# Replacements in a minibinder against a NifU N-terminal domain-containing protein

The target was the NIF system FeS cluster assembly NifU N-terminal domain-containing protein from Candidatus Kaiserbacteria.

Target sequence: MHNDVRDMYREEILEHYRHPMNFGTLKKPSHTISAANPLCGDRITLQLRVEKGIVREVAFEASGCAISIAAASLFSEWMKGKKLAQVQKVGEKKTQELIKAPISVARIQCVLLPYSALKKASNSTSSELTRPRKLG

Starting binder: PPEVEGATPAERERKMREFSRLEREILAEPQGLSPEEAERIHDAAAGNREAQDALVEAIEKYLAAQ

The two are predicted to dock like this:
Amino acid sequence: MHNDVRDMYREEILEHYRHPMNFGTLKKPSHTISAANPLCGDRITLQLRVEKGIVREVAFEASGCAISIAAASLFSEWMKGKKLAQVQKVGEKKTQELIKAPISVARIQCVLLPYSALKKASNSTSSELTRPRKLG
Amino acid sequence: PPEVEGATPAERERKMREFSRLEREILAEPQGLSPEEAERIHDAAAGNREAQDALVEAIEKYLAAQ
């Protein structure tokens, strides 16, 4: 357990917690997705601008534990320029790799919150409820 | 069986509680807080940046002393 604390609060993690990349909102997002982790109370809103299947811009706002903010910072920066389909396919593993620390069972859901948000947009029930009808 | 890849839901919840308890202990000790005061700050940290910063600072002091 003490090693878990050391890993989850490493200086690299705290740098991203204090100075997250891509924190904010986009002017013209193509996707806005929110997710929460009920076990720790973390929340994120992720915005993307996707053009021709490529993630061109990313922004997020979040509140929660340091590791979830740091994961969002790293994941949001990494996905720029990637195909959205590729991000959805490999993003779970990639988020964990970007953290560069062992991720305990105690905090894995915090780390994966940004990916959960992204995945929900692609397989979202709100997309099903609002978008597929398009016929008016 | 089905729990080989990871913890069962109950084990995950237990480990989450153990991790949070350790964070509360670390939060309380350097600042002389009661367990109840530490719990209030820890519980607020998810939605309150000031509380999260306080938790982070306590953790940093703890780790630096190790």
């Amino acid at each position: 357990m003490h090693n878990d604390v050391r890993d989850m609060y490493r200086e690299e993690i705290l740098e991203h917690y204090r100075h997250p990349m891509n924190f904010g909102t986009l002017k013209k997002p193509s996707h806005t997705i929110s997710a929460a982790n009920p076990l720790c109370g973390d929340r994120i809103t992720l915005q993307l601008r996707v053009e021709k299947g490529i993630v061109r811009e990313v922004a997020f706002e979040a509140s929660g534990c340091a590791i979830s903010i740091a994961a969002a910072s790293l994941f949001s920066e990494w996905m720029k320029g990637k195909k959205l389909a590729q991000v959805q396919k490999v993003g779970e593993k990639k988020t964990q790799e970007l953290i560069k620390a062992p991720i305990s069972v105690a905090r894995i859901q915090c780390v994966l919150l940004p990916y959960s948000a992204l995945k929900k947009a692609s397989n979202s029930t709100s997309s099903e409820l609002t978008r597929p009808r398009k016929l008016g | 069986p089905p729990e080989v890849e990871g913890a069962t839901p109950a084990e995950r919840e237990r480990k989450m509680r153990e991790f949070s308890r350790l964070e509360r202990e670390i939060l309380a000790e350097p600042q002389g807080l009661s367990p109840e005061e530490a719990e209030r700050i820890h519980d607020a940290a998810a939605g309150n940046r000031e509380a999260q910063d306080a938790l982070v600072e306590a953790i940093e002091k703890y780790l630096a002393a190790q």

All structures and binding outcomes described here were predicted by a model, and none was measured.

Mutant 1. The starting binder received A7K, M16V, E60L and L63Y. On the target, Ala7 had touched Val105, Met16 had lain against Leu39 and Ala106, Glu60 had met Leu14 and formed a salt bridge with Arg18, and Leu63 had touched Arg6. In this binder, the replacements sharply reduced predicted binding. The model could not place the mutant reliably. Leucine cannot pair with arginine's charge, which may have contributed.

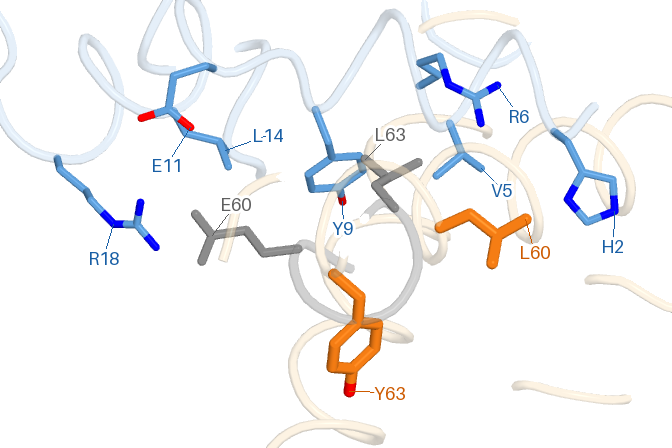
L63Y and E60L, overlaid on the earlier pose near target Arg6, Leu14 and Arg18, with old side chains gray, new ones orange and target residues blue. These views use one predicted model apiece and draw its polar contacts as dashes; the description keeps to bonds found in a majority of the models.

Mutant 2. R12Q, A45L, D53N and L63I replaced residues that had, respectively, touched target Val105, grazed Gly64, hydrogen-bonded to Tyr17 and rested against Arg6. Given these replacements, the model expected greatly diminished binding. No dependable arrangement emerged, so contacts could not explain the loss, although D53N and L63I looked chemically mild.

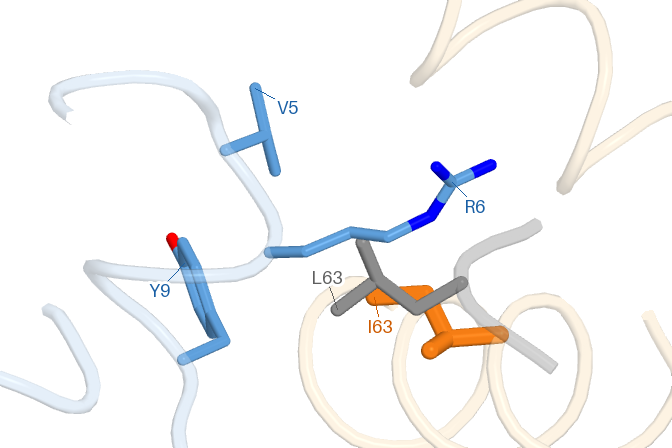
L63I beside target Val5, Arg6 and Tyr9.

Mutant 3. Next came F19W, A45L, A46R and Q52M. Phe19, in the binder's first helix, had nestled among target Met1, Asp4, Val5, Met8, Tyr9, Ala106 and Arg107. Binder Ala45 and Ala46 had adjoined the target's Gly41, Ser63 and Gly64 patch, with Ala46 making backbone hydrogen bonds, while Gln52 had touched target Tyr17 and Cys65. This mutant's predicted binding fell far below the starting design's. Its position was uncertain; larger side chains may have crowded these close-fitting sites.

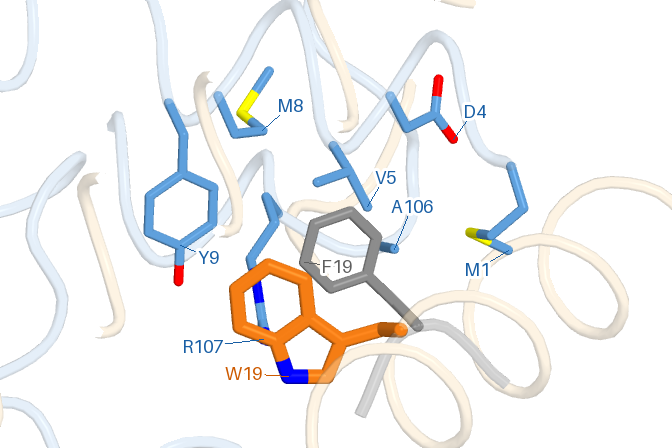
F19W, overlaid on the earlier pose among target Val5, Met8, Tyr9 and Arg107.

Mutant 4. F19M, L22M, L55Q and L63I altered the binder's Phe19 and its neighbor Leu22, which had covered target Met1 and Val5, along with Leu55 and Leu63, which had brushed target Tyr9 and touched Arg6, respectively. Together they severely reduced predicted binding, leaving no trustworthy complex. Flexible methionine may have filled the hollow less well than phenylalanine's rigid ring.

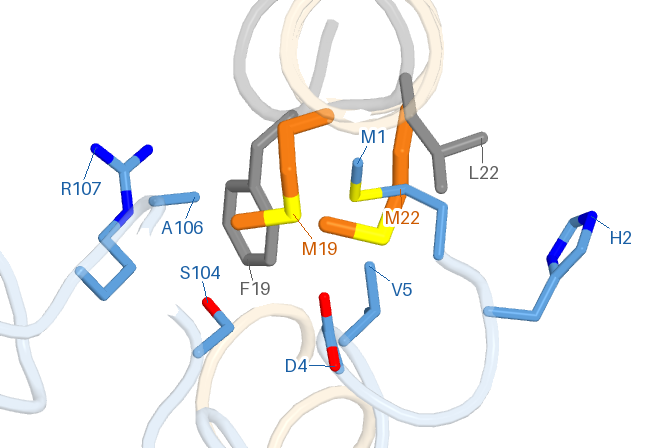
F19M and L22M, overlaid on the earlier pose near target Met1, Val5 and Ala106.

Mutant 5. The replacements were L22T, E23N and Q52Y. On the target, Leu22 had met Met1 and Val5, Gln52 had met Tyr17 and Cys65, and Glu23 had made a hydrogen bond to Tyr9 and a salt bridge to Arg107. The model expected much weaker binding and could not settle on a placement. Shortening the binder's residues 22 and 23 plausibly sacrificed both nonpolar surface and charge pairing.

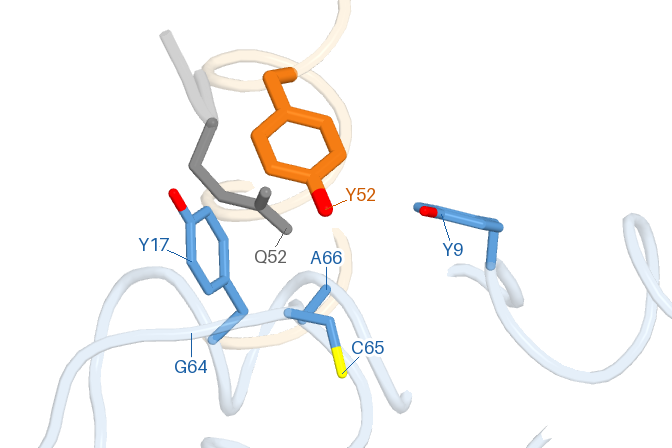
Q52Y, overlaid on the earlier pose near target Tyr17 and Cys65.

Mutant 6. This mutant combined S20I, A45G, A46P and E60Q. Ser20 and Ala45 had grazed target Arg107 and Gly64, respectively; Ala46 had met target Gly41, Ser63 and Gly64; and Glu60 had engaged target Leu14 and Arg18. Its predicted binding greatly underperformed the starting design, with no reliable geometry. Glycine beside proline could have loosened the binder's second helix, but no replacement was tested alone.

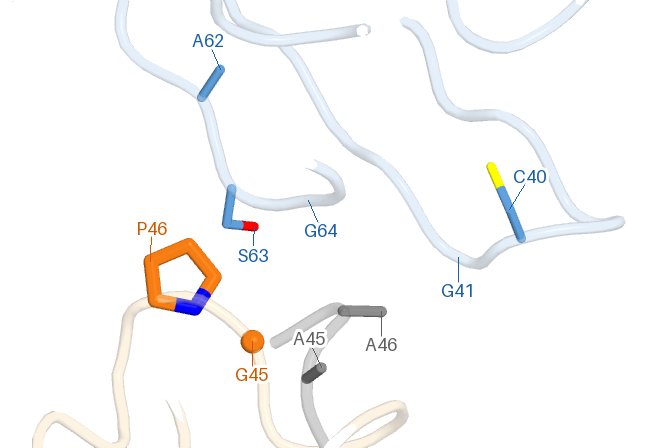
A46P and A45G, overlaid on the earlier pose near target Gly41, Ser63 and Gly64.

Mutant 7. M16F, A46P and I59V were made in the starting binder. On the target, Met16 had touched Leu39 and Ala106, Ala46 had bonded to Ser63 and Gly64 beside Gly41, and Ile59 had touched Val5 and Tyr9. In this binder, the replacements boosted predicted binding, and all were carried forward in the best design so far. Phe16 reached target Leu39, Cys40 and Arg107, while Pro46 kept the backbone bonds and added target Cys40. Val59 retained only target Tyr9, and Ala7 slipped from target Val105. Better coverage around target Cys40 may have outweighed those losses. Proline at binder position 46 was evidently tolerable, despite mutant 6.

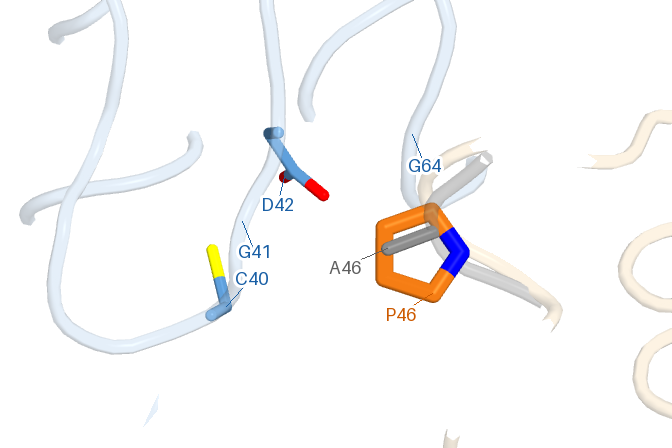
A46P beside target Cys40, Gly41 and Gly64.

Mutant 8. F19I, E60D and L63F changed the binder's ring in the hollow around target Met8, its salt bridge to target Arg18, and its contact with target Arg6. Given these replacements, the model expected greatly diminished binding. Asp60 preserved the bridge and Phe63 spread across target His2, Val5 and Arg6, but Ile19 reached only target Met8, and Pro46 lost its bond to target Ser63. An underfilled hollow seemed the likeliest cause.

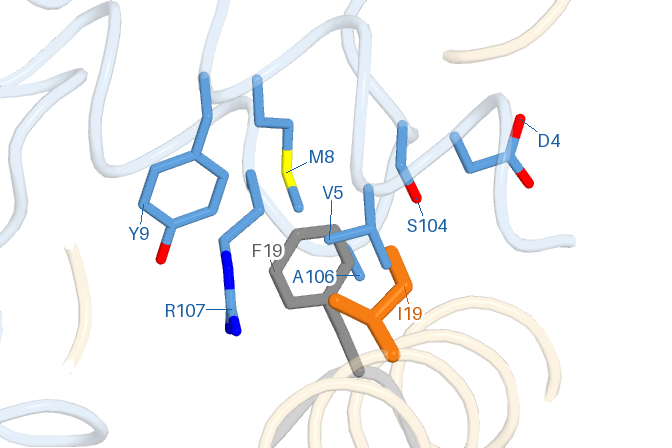
F19I among target Val5, Met8, Tyr9 and Ala106.

Mutant 9. The replacements were A7S, E23A, E60S and L63M. Ala7 had skimmed target Val105, Glu23 had held target Tyr9 and Arg107, Glu60 had engaged target Leu14 and Arg18, and Leu63 had touched target Arg6. Predicted binding fell far short of the best design so far. The binder sat differently: Ser7 and Ala23 had no lasting partners, Ser60 hydrogen-bonded to target Arg18, and Met63 only grazed target Arg6. Removing both salt bridges may have released the original orientation.

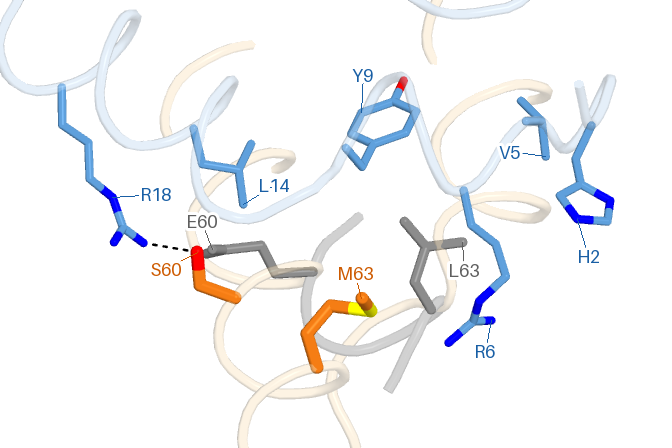
E60S and L63M near target Arg6, Leu14 and Arg18.

Mutant 10. P46F, D53Y and V59Y put aromatic rings where Pro46 had met the target's Gly41 and Gly64 patch, Asp53 had hydrogen-bonded to target Tyr17, and Val59 had touched target Tyr9. They sharply reduced predicted binding, and the model found no convincing complex. The combined bulk may have kept the surfaces apart.

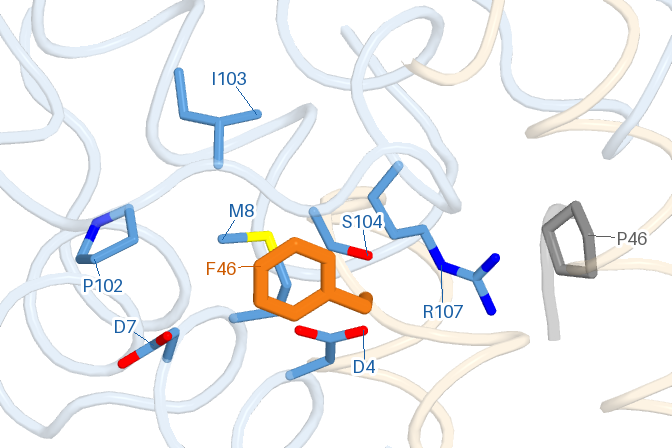
P46F, overlaid on the earlier pose, with target Asp4, Met8 and Arg107 drawn.

Mutant 11. This mutant carried S20N, P30F, A51L and E60Q. Ser20 had by now been hydrogen-bonding to target Arg107, Glu60 had engaged target Leu14 and Arg18, and Pro30 and Ala51 had lacked steady partners. The model expected improved binding, and this became the best design so far, with all its replacements kept. Asn20 preserved the bond, while Gln60 hydrogen-bonded to both target Glu11 and Arg18 and still touched Leu14. An amide can donate and accept hydrogen bonds, so it plausibly suited these oppositely charged neighbors, although it had not rescued mutant 6. Binder Ala7 regained target Val105, and Glu13 lost target Leu39. Phe30 and Leu51 stayed clear of the target, so any contribution from them was probably indirect.

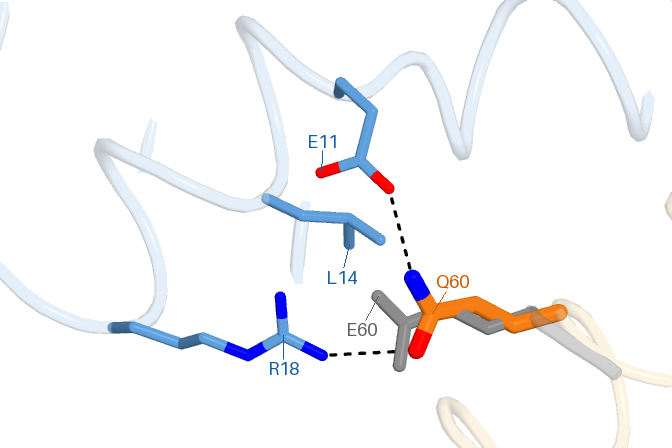
E60Q beside target Glu11, Leu14 and Arg18.

Mutant 12. E18V, V59I and Q60Y replaced residues that had, respectively, brushed target Met1, touched Tyr9, and linked Glu11 with Arg18 beside Leu14. This mutant's predicted binding greatly underperformed the best design so far. Val18 met target Met1 and Ile59 regained target Val5, but Tyr60 kept only target Leu14. Among other changes, Phe19 lost target Tyr9 and Arg49 lost its bond to the target's Tyr17 backbone. Added nonpolar contact apparently could not offset the missing hydrogen bonds.

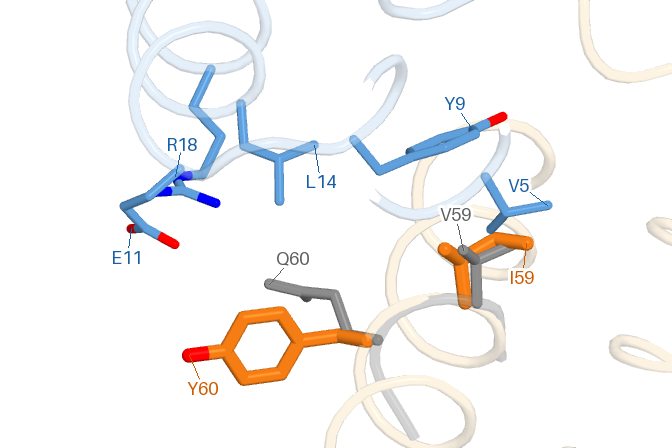
Q60Y and V59I near target Tyr9, Glu11, Leu14 and Arg18.

Mutant 13. Next were P2M, K15N, L22E and E23V. Pro2 had had no regular partner, Lys15 had lain along target Val105 and Ala106, Leu22 had covered target Met1 and Val5, and Glu23 had held target Tyr9 and Arg107. In this binder, the replacements severely reduced predicted binding and left the placement unresolved. A charge facing nonpolar residues, and valine facing polar groups, probably mismatched both surfaces.

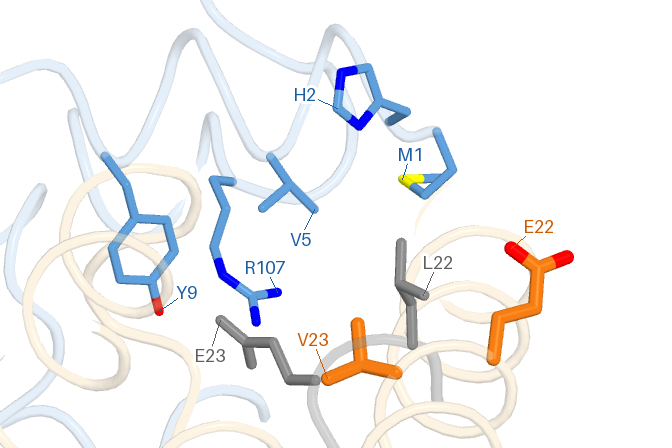
L22E and E23V, overlaid on the earlier pose near target Met1, Val5, Tyr9 and Arg107.

Mutant 14. P46V, V59A, Q60T and L63Y changed residues that had met, in order, target Gly41 and Gly64; Tyr9; Glu11, Leu14 and Arg18; and Arg6. Given these replacements, the model expected far weaker binding and offered no reliable structure. Alanine and threonine may have been too short to maintain the third helix's contacts.

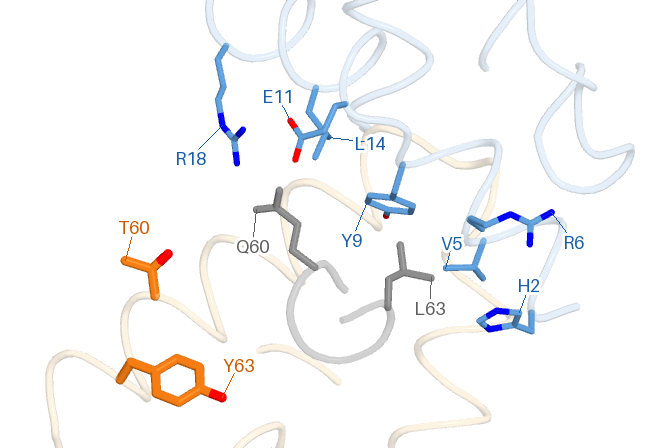
L63Y and Q60T, overlaid on the earlier pose near target Arg6, Glu11 and Arg18.

Mutant 15. F19I, P46F and R49K replaced the ring in the hollow around target Met8, the proline beside target Gly41 and Gly64, and an arginine that had lain against and hydrogen-bonded to target Tyr17. Predicted binding dropped far below the best design so far. Ile19 reached only target Asp4, Met8 and Ala106, and Lys49 scarcely met target Tyr17. Phe46 kept the backbone bond and touched target Cys40, Asp42 and Cys65. As in mutant 8, isoleucine appeared unable to replace the ring.

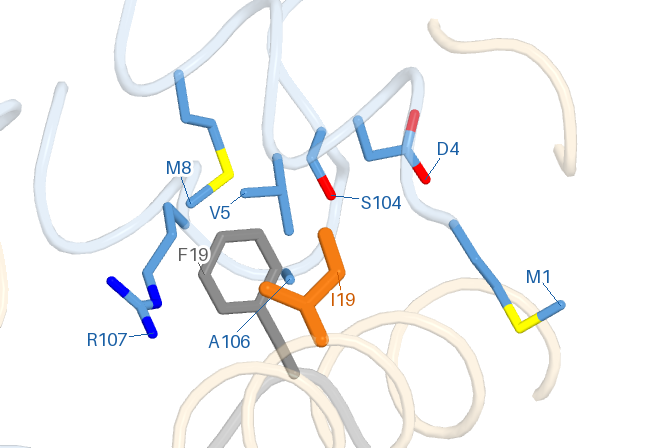
F19I among target Asp4, Met8 and Ala106.

Mutant 16. The replacements were F16I, G47H and R49F. Phe16 had touched target Leu39 and Cys40, Gly47 had had no consistent partner, and Arg49 had held target Tyr17. Together they left predicted binding about the same, and were not kept. Ile16 shifted to target Ala106, His47 reached target Gly41, and Phe49 lay against target Tyr17 and Ser63. New packing may have balanced the lost contacts, suggesting that the hydrogen bonds of binder Arg49 were replaceable.

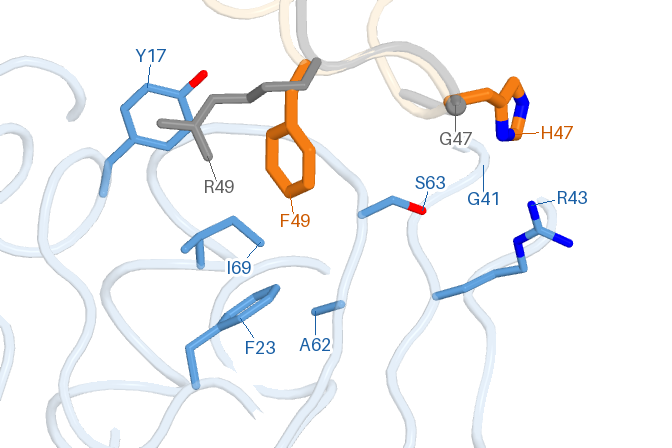
R49F and G47H near target Tyr17, Gly41 and Ser63.

Mutant 17. This mutant combined F19W, Q52L, V56W and V59Y. Phe19 had filled the hollow around target Met8, Gln52 had touched target Tyr17, Gly64 and Cys65, Val56 had met target Leu14 and Tyr17, and Val59 had touched target Tyr9. The model expected greatly diminished binding and could not position the binder with confidence. Large rings probably overfilled the middle of the interface.

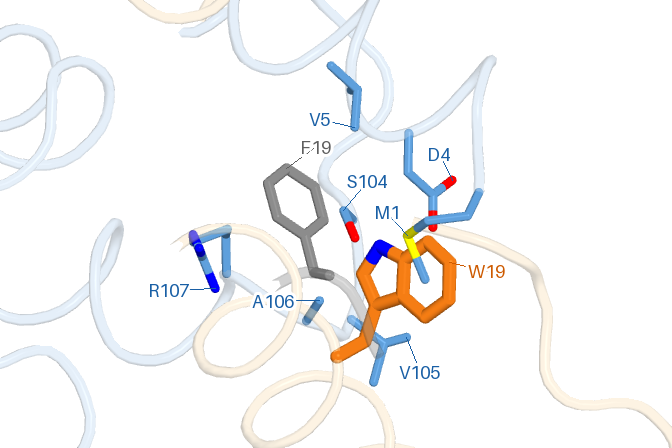
F19W, overlaid on the earlier pose near target Val5, Ala106 and Arg107.

The best design overall was mutant 11, carrying M16F, S20N, P30F, A46P, A51L, I59V and E60Q. Its modelled interface was confident, and its predicted binding was far better than the starting binder's.

Final binder: PPEVEGATPAERERKFREFNRLEREILAEFQGLSPEEAERIHDAAPGNRELQDALVEAVQKYLAAQ

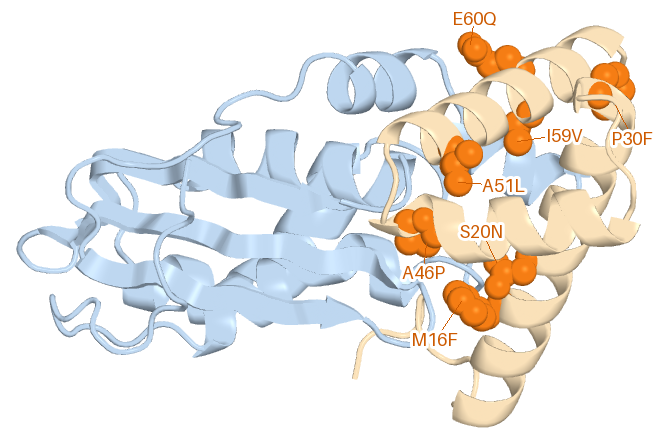
The final complex, with the target pale blue, the binder pale orange and side chains differing from the start shown as orange spheres.

Because replacements always came in groups, the preferences of individual positions remained inferences. On the binder's first helix, the predictions favored Phe19 in the hollow formed by target Val5, Met8, Tyr9, Ala106 and Arg107, nonpolar Leu22 over target Met1 and Val5, and acidic Glu23 facing target Tyr9 and Arg107. Beside these, they favored a hydrogen-bonding residue at 20 and a hydrophobic one at 16. On the second helix, they favored a compact residue at 46 with its backbone bonded to target Gly64.

On the third helix, the predictions favored surrounding target Tyr17 with Gln52, Asp53, Val56 and a broad side chain, arginine or possibly phenylalanine, at 49. They also favored a modest aliphatic residue at 59 against target Tyr9, glutamine at 60 between target Glu11 and Arg18, and leucine at 63 against target Arg6. They disfavored combinations that replaced binder Phe19, removed the charge at 23, made 22 polar, stripped the hydrogen bonds from 60, or put large rings at 46, 56 or 59.